# Nanobody mutations against an Escherichia coli RHS repeat domain-containing protein

The target was an RHS repeat domain-containing protein from Escherichia coli.

Target sequence: DPLQQNTRYQYDRHGQVVQITDARGGNKYLQWNEDGQLTRHTDCSGSQTTWFYDERTRLIRMTDAQSHSTRYGYDDNGHLVEVILADGRTAHYQPDAAG

Starting nanobody (numbered sequentially, like the target): EVKLVESGGGLVQPGGSLRLSCAASGSLPIFSPMGWYRQTPGKQRDLVADIKLDGSTNYGDSVKGRFTISRDNTKNTVYLQMNSLKPEDTAVYYCYGDIFSVLEYWGQGTQVTVSS

Co-folded model of the target and the binder:
């Protein structure tokens, strides 16, 4: 990766990246849930993005540093069928025949 | 550990088609975007196509109208349908996944060769 010459990574006991330090000493922080999914990122300015998952480990919401949330909806088979943006705009998807 | 695994590369005649696939393995972050870059020797990797979790796509100019990217969100898998292949499409194609611009993962690459 061309960025890694001066980029440093710190890892948790499971081998997941928890801190990224750039060449100028700026730090980004990452938090992970027990299923290995990213739950929080804190950028160099302290701005945070948060990801929320349901009990089936599916992403259901992403909330940015301005508290604007994107929400994700799924059908009974686990296919993504709906994305609702913070401004209320909504995209709907048809699952393919395979499932 | 997360691993991206490509398949579907090979040798094809000009005008032919190939379908690449890439599946993520292991304990899995959700990728947005996920997609493909390609590289010829001595050059930088160029975007071929990517697709976000919300279905929005982005294509490199040289492949628009000929290549189609899709994803299966239940399997964290991305597909690249490559039609009307040309000799200039010859390259190593790398699967790429990004966790919402936070952390990027790359596959090992698969060779596509378009030659008469």
């Amino acid at each position: 990766d061309p960025l890694q010459q001066n980029t440093r990574y710190q890892y948790d006991r499971h081998g997941q990246v928890v801190q990224i330090t750039d060449a100028r000493g700026g730090n980004k922080y990452l938090q992970w849930n027990e299923d290995g999914q990213l739950t929080r990122h804190t950028d160099c300015s302290g701005s945070q993005t948060t990801w929320f998952y349901d009990e089936r480990t599916r992403l259901i919401r992403m909330t940015d540093a301005q508290s604007h949330s994107t929400r994700y909806g799924y059908d009974d088979n686990g296919h993504l069928v709906e994305v609702i943006l913070a401004d209320g705009r909504t995209a709907h998807y048809q699952p393919d025949a395979a499932g | 550990e997360v691993k991206l695994v490509e398949s579907g590369g090979g040798l094809v005649q000009p005008g032919g088609s190939l379908r690449l696939s890439c599946a993520a393995s292991g304990s899995l972050p959700i990728f947005s975007p996920m997609g493909w870059y390609r590289q010829t020797p001595g050059k930088q990797r160029d975007l071929v196509a990517d697709i976000k979790l919300d279905g929005s796509t982005n294509y490199g100019d040289s492949v628009k109208g000929r290549f189609t990217i899709s994803r299966d969100n239940t399997k964290n898998t991305v597909y690249l349908q490559m039609n009307s292949l040309k000799p200039e499409d010859t390259a190593v194609y790398y699967c790429y996944g990004d966790i919402f611009s936070v952390l990027e993962y790359w596959g090992q690459g698969t060779q596509v060769t378009v030659s008469s």

The structures and binding effects here were all computed, so experiments might show something different.

## CDR3 and its neighboring loops

Variant L103A+Y105H was predicted to lower affinity sharply, so the starting design remained the incumbent. In CDR3, Leu103 had rested against the target's Val17 and Trp32, while Tyr105 only grazed Trp32. The variant could not be placed reliably on the target. Trimming leucine to alanine probably removed useful hydrophobic surface, though the histidine may have contributed.

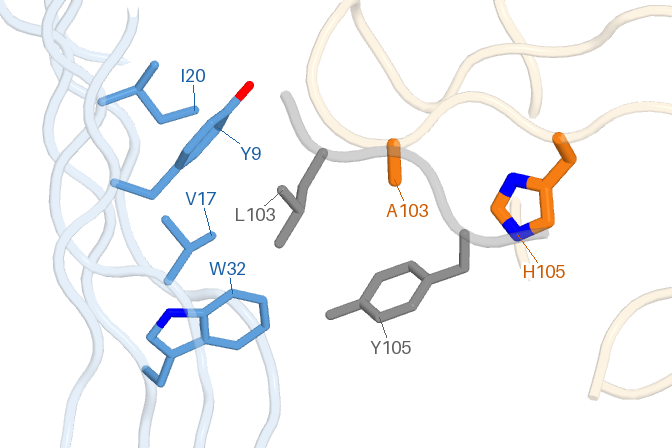
L103A+Y105H near target Tyr9, Val17, Ile20 and Trp32, with old side chains gray, new ones orange and target residues blue. Here and below, any dashes link polar atoms that lie close in one sampled model; the text counts only contacts that most of the models share.

For D54T+V102L, the computed result was much weaker binding, again without a dependable bound structure. Asp54 in CDR2 had touched target Val83 and hydrogen-bonded through its backbone to Tyr93. Val102 in CDR3 had sat among the target's Leu30, Leu38 and His41. With two separate patches altered, neither mutation could be singled out.

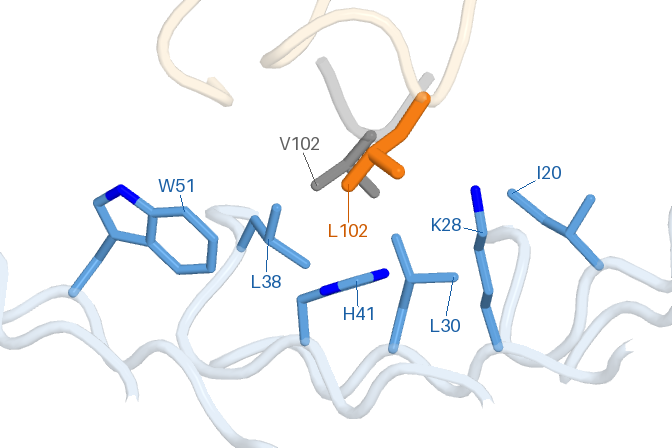
V102L beside target Leu30, Leu38, His41 and Trp51.

With P29A, binding rose in the model, and this variant became the incumbent. Pro29 in CDR1 had leaned on target Trp32, whereas alanine just brushed Gly36 and Gln37. Next door, binder Leu28 gained backbone hydrogen bonds to target Asp35 and Gln37, plus contact with Thr57. Removing the rigid proline plausibly let the loop settle, outweighing losses in CDR2, where Leu53 left target Leu80 and Asp54 loosened from Val83 and Tyr93.

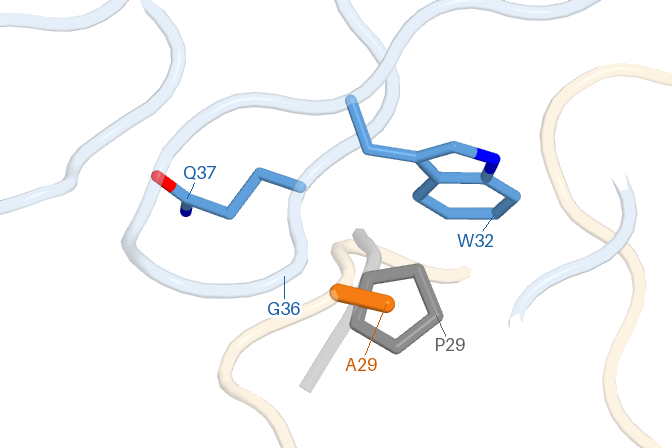
P29A beside target Trp32, Gly36 and Gln37.

## The target's Tyr72 and Trp51 patches

In terms of predicted binding, L53I was on par with the incumbent and was not kept. Leu53 in CDR2 had lain against target Tyr72, while isoleucine only skimmed Leu59, Tyr74 and Leu80. Binder Val102 also lost contact with target Trp51. The tie suggested that leucine had been contributing little here.

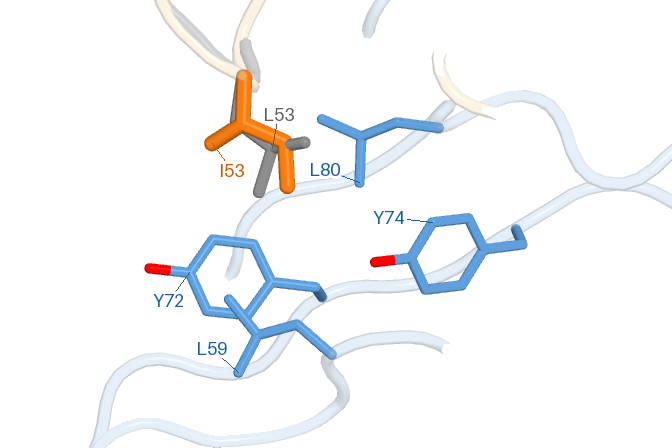
L53I among target Leu59, Tyr72, Tyr74 and Leu80.

Next came F100W, which tended to worsen modelled binding and was set aside. Tryptophan at this CDR3 position met the same target residues as phenylalanine: Trp51, Leu59 and Met62. However, binder Val102 came away from Trp51. In this background, the larger ring may have disturbed the loop without reaching any new partner.

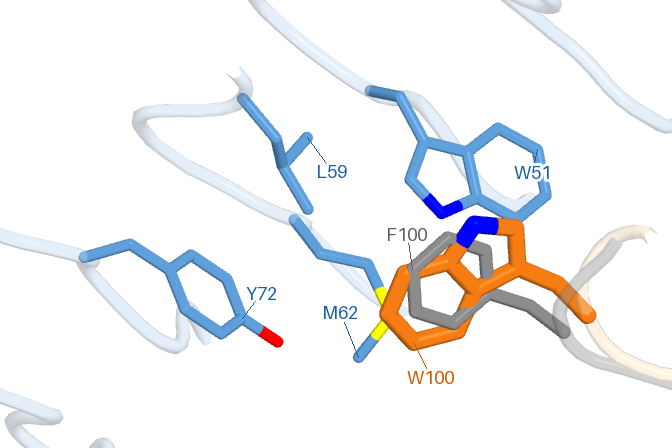
F100W with target Trp51, Leu59, Met62 and Tyr72.

Variant I99F+F100V was predicted to be strongly affinity-lowering. Binder Ile99 had nestled against target Trp32 and Leu38, with Phe100 covering the adjacent Trp51 patch, and no credible complex emerged after the change. The pair still offered a ring and a branched side chain, but in reverse order, so the placement of those shapes seemed to matter beyond their hydrophobicity.

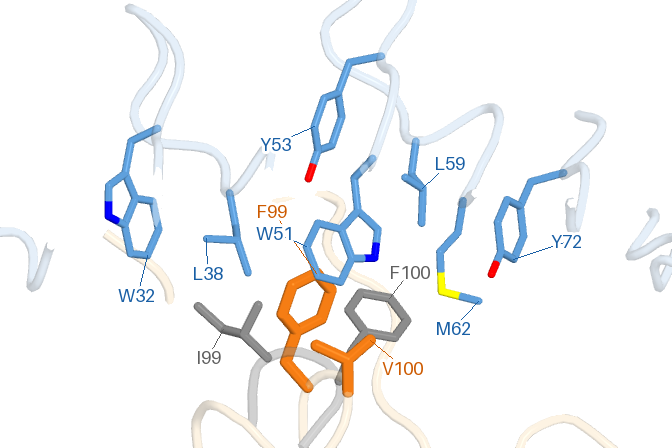
I99F+F100V near target Trp32, Leu38, Trp51, Leu59 and Met62.

The calculation for L53F+G55S gave tighter binding, and both mutations joined P29A in the incumbent. Where Leu53 had engaged only target Tyr72, phenylalanine reached Leu59, Tyr72, Tyr74 and Leu80, an aromatic and aliphatic patch well suited to a flat ring. Ser55 touched target Tyr93, where glycine had made no lasting contact. Either mutation could have driven the gain.

Elsewhere, framework Thr74 picked up target His79, while binder Leu28 lost its hydrogen bond to Asp35 and binder Val102 left Trp51.

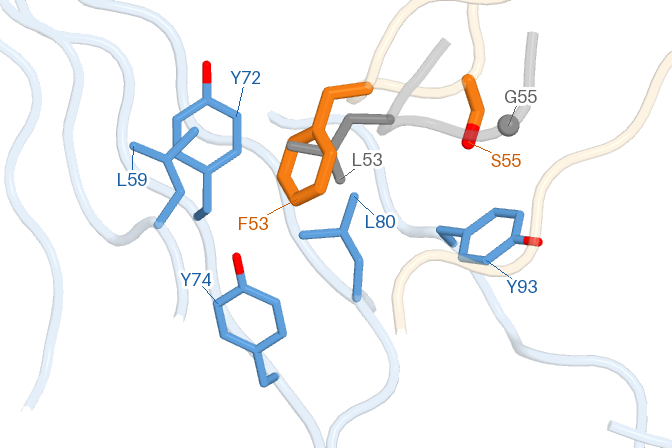
L53F+G55S with target Leu59, Tyr72, Tyr74, Leu80 and Tyr93.

## CDR1 and the CDR2 rim

When L28Y+S55V was tried, modelled binding held steady and the incumbent stayed. Tyr28 kept the leucine's contacts with target Asp35, Gln37 and Thr57 and restored the backbone hydrogen bond to Asp35. Val55 met target Tyr93 as serine had, but binder Phe100 slipped off Met62. Both sites may have been tolerant, or gains and losses may have cancelled.

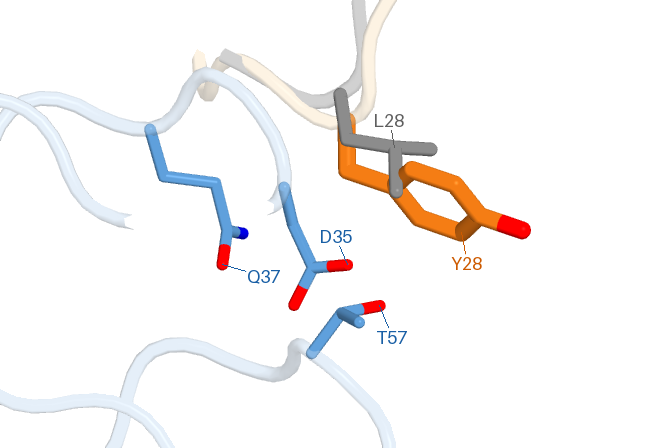
L28Y beside target Asp35, Gln37 and Thr57.

As a binder, A29Y was predicted to be inferior to the incumbent. Tyrosine reached target Trp32, replacing alanine's light touch on Gly36 and Gln37, so the contacts alone did not explain the drop. Proline had also touched Trp32 and also trailed alanine, which suggested that a small residue suited this loop better than one pressing on that ring.

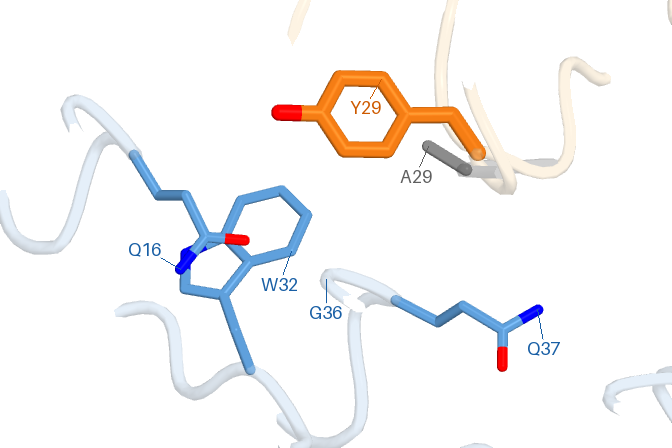
A29Y near target Gln16, Trp32, Gly36 and Gln37.

The pair I30V+D54R greatly worsened computed binding and left the binding mode uncertain. Binder Ile30 had been in contact with target Leu59, while Asp54 lay loosely beside Leu80 and Val83. Valine shortened a hydrophobic side chain, and arginine reversed a charge and added bulk near nonpolar residues. Either could have been responsible.

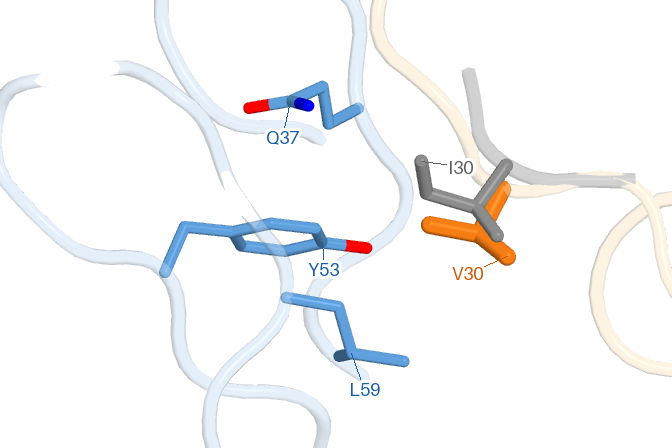
I30V laid onto the earlier design's pose, with target Gln37, Tyr53 and Leu59.

## The CDR3 core and binder position 54

Variant F100I came out as strongly affinity-lowering in the prediction. Phenylalanine had spanned target Trp51, Leu59 and Met62. Isoleucine kept Trp51 and found Leu38 but lost the other two, and binder Val102 lost its own contact with Leu38. This single mutation suggested that a compact, branched side chain could not cover the patch as an aromatic ring did.

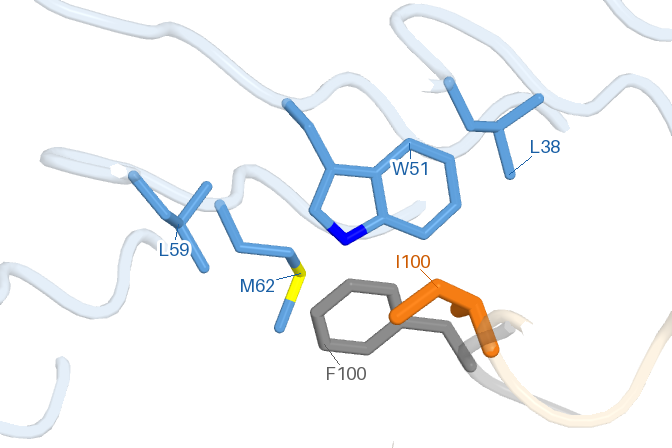
F100I among target Leu38, Trp51, Leu59 and Met62.

Computed binding for D54E was essentially unaltered, so aspartate stayed. Asp54 had only grazed target Leu80 and Val83. With glutamate, the backbone hydrogen bond to Tyr93 returned, while binder Phe100 lost Met62. The longer acid appeared to be tolerated, but offered no net benefit.

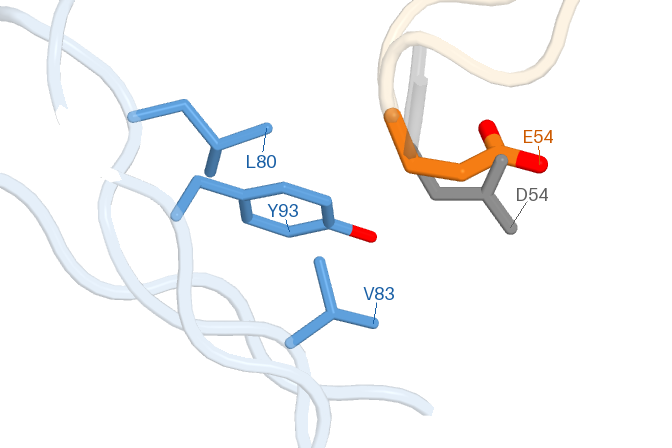
D54E near target Leu80, Val83 and Tyr93.

With I99S+F100R, binding fell steeply in the model, and no trustworthy pose was found. The two CDR3 residues had covered target Trp32, Leu38, Trp51, Leu59 and Met62. Burying a small polar residue and a charged one against that greasy surface would probably be costly, although their separate effects were unknown.

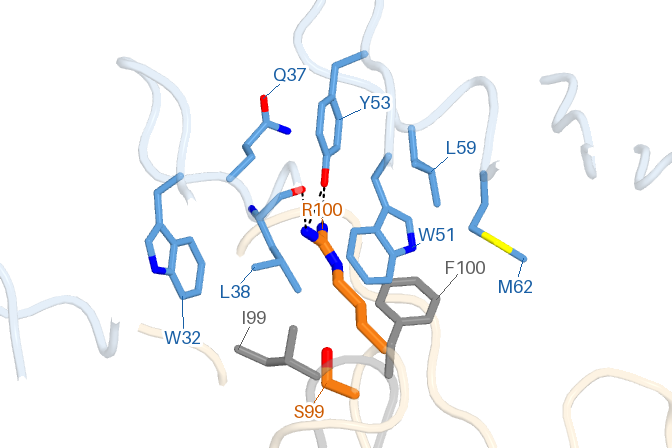
I99S+F100R near target Trp32, Leu38, Trp51, Leu59 and Met62.

For predicted binding, F100W+V102L was superior to the incumbent, and both mutations were carried forward. Trp100 retained target Trp51, Leu59 and Met62. Leu102 kept His41 but gave up the valine's contacts with Leu30 and Leu38. Framework Asp72 gained a hydrogen bond to target His79, while binder Phe53 lost Tyr74.

F100W had been predicted to hurt on its own, and V102L had been part of an unfavorable pair. Perhaps together they shifted how the nanobody sat, or perhaps the CDR2 mutations adopted in between made the difference. The local contacts did not settle it.

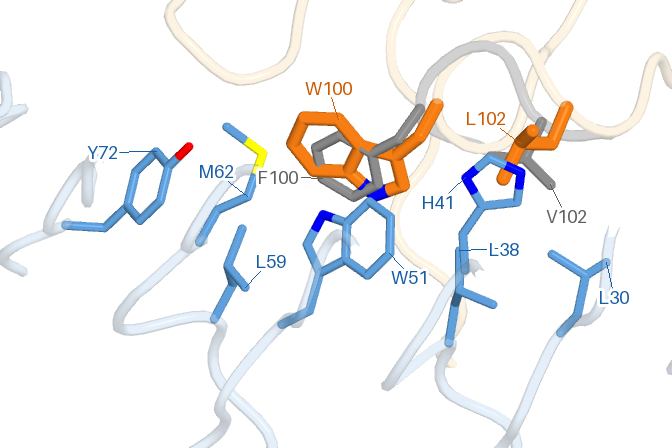
F100W+V102L with target Leu30, Leu38, His41, Trp51, Leu59 and Met62.

## Around the target's Leu59

The mutation I30L tended to weaken predicted binding and was not kept. In the incumbent, Ile30 only brushed target Tyr53 and Leu59. Leucine sat more firmly against Leu59, but the hydrogen bond from binder Asp72 to target His79 disappeared. The different branching may have nudged the nanobody away from that framework contact.

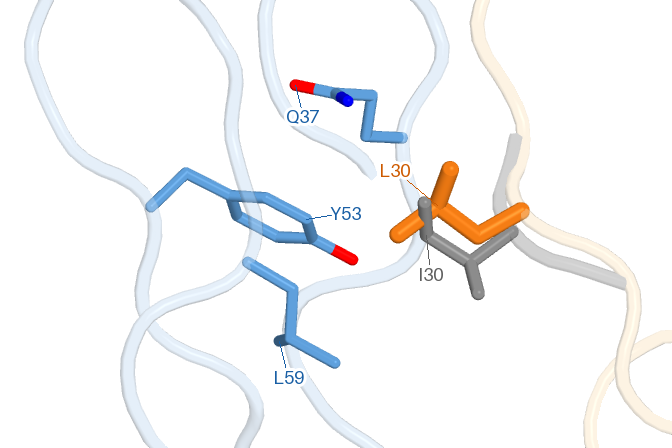
I30L beside target Gln37, Tyr53 and Leu59.

Variant I30L+I99V was predicted to reduce affinity severely. Leu30 again met target Leu59, while Val99 held Leu38 but no longer reached Trp32. Binder Leu28, Asp72 and Asn73 lost hydrogen bonds to target Gln37, His79 and Gly78, respectively. Since the drop exceeded that for I30L alone, the extra carbon of Ile99 appeared to matter.

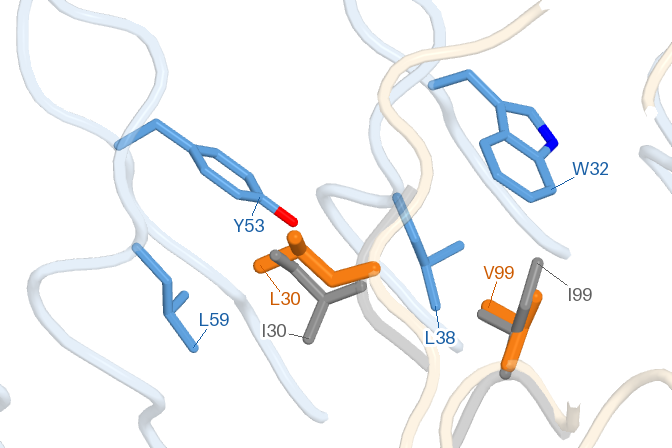
I30L+I99V with target Trp32, Leu38, Tyr53 and Leu59.

Much weaker binding was computed for I30L+F53I. Leu30 touched target Leu59 as before, and Ile53 kept only Leu59, losing the ring's contacts with Tyr72 and Leu80. Framework hydrogen bonds to target Gly78, His79 and Leu80 also went. This too was worse than I30L alone, suggesting that Phe53 helped hold this side of the interface together.

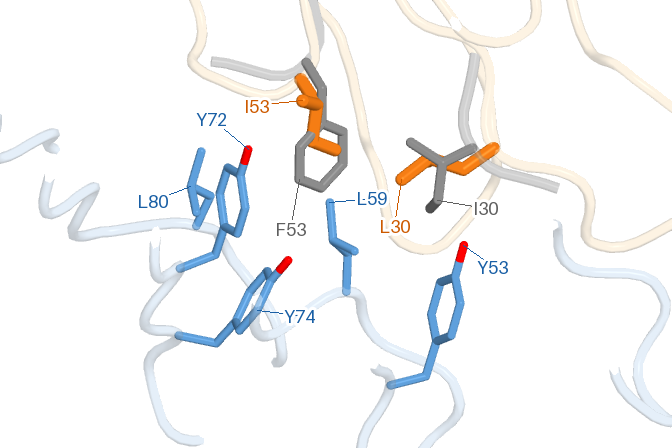
I30L+F53I with target Tyr53, Leu59, Tyr72, Tyr74 and Leu80.

## The edges near the target's Val17 and Gln37

When L103W was tried, modelled binding dropped sharply. Leu103 had fitted among target Tyr9, Val17, Leu30 and Trp32. Tryptophan kept Tyr9 and Val17 and reached Ile20, but abandoned Leu30 and Trp32. Binder Trp100 also lost Met62, and Asp72 lost its hydrogen bond to His79. The indole was probably too bulky for the leucine's niche.

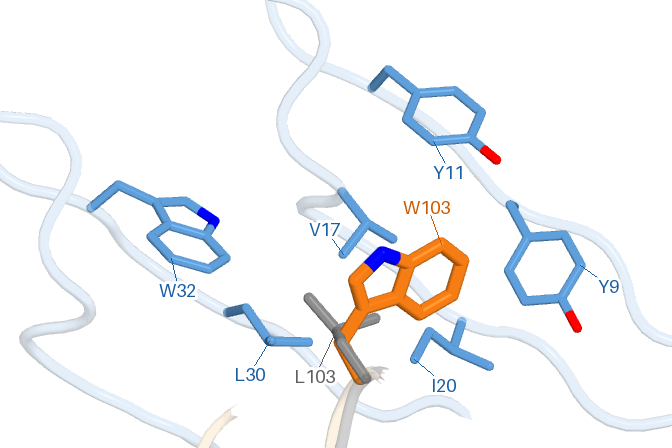
L103W among target Tyr9, Val17, Ile20, Leu30 and Trp32.

By the model's estimate, S27L+L28F bound less well than the incumbent. Leu27 reached target Gln16, where serine had only skimmed Gly36. Phe28 still touched Gln37 but lost the backbone hydrogen bond to it and the contact with Thr57. Binder Ile30 gained Leu59, while Ile99 lost Leu38 and Asp72 lost its bond to His79. Tyrosine had fitted at position 28 earlier, so an aromatic ring alone was an unlikely explanation.

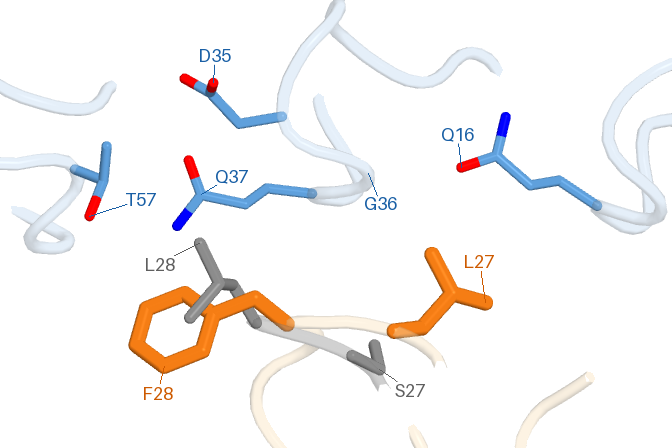
S27L+L28F with target Gln16, Asp35, Gly36, Gln37 and Thr57.

## What this target wants from a binder

The best design overall carried P29A+L53F+G55S+F100W+V102L. It had a confidently modelled interface and was predicted to bind far better than the starting nanobody.

Final sequence: EVKLVESGGGLVQPGGSLRLSCAASGSLAIFSPMGWYRQTPGKQRDLVADIKFDSSTNYGDSVKGRFTISRDNTKNTVYLQMNSLKPEDTAVYYCYGDIWSLLEYWGQGTQVTVSS

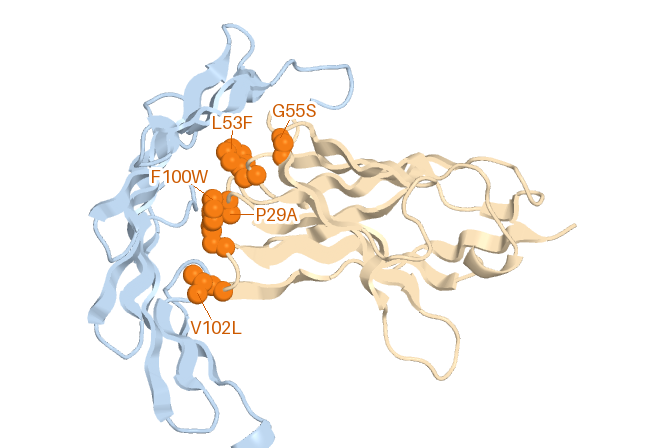
The whole final complex, with the target pale blue, the binder pale orange and side chains that differ from the start as orange spheres.

The predictions favored a closely fitted hydrophobic CDR3: Ile99 against target Trp32 and Leu38, a medium-sized Leu103 among Tyr9, Val17, Leu30 and Trp32, and an aromatic residue at binder position 100 over Trp51, Leu59 and Met62. Tryptophan there was favored only in the design that also had Leu102 against target His41.

In CDR2, they favored Phe53 across target Leu59, Tyr72 and Leu80, with more apparent latitude at binder positions 54 (aspartate or glutamate) and 55 (serine or valine). In CDR1, they favored a small Ala29, isoleucine at 30, and a residue 28 whose backbone could bond to target Gln37. Framework Asp72, Asn73 and Thr74 met the target's Gly78 to Leu80 stretch, and losing those hydrogen bonds repeatedly accompanied weaker predicted binding.

The changes to avoid, by these predictions, were shortening binder Ile99, removing the ring at 53 or 100, adding bulk at 29 or 103, and moving to leucine at 30. Polar replacements at 99 and 100, alanine at 103, and threonine or arginine at 54 were also suspect, though each was tested only in a pair.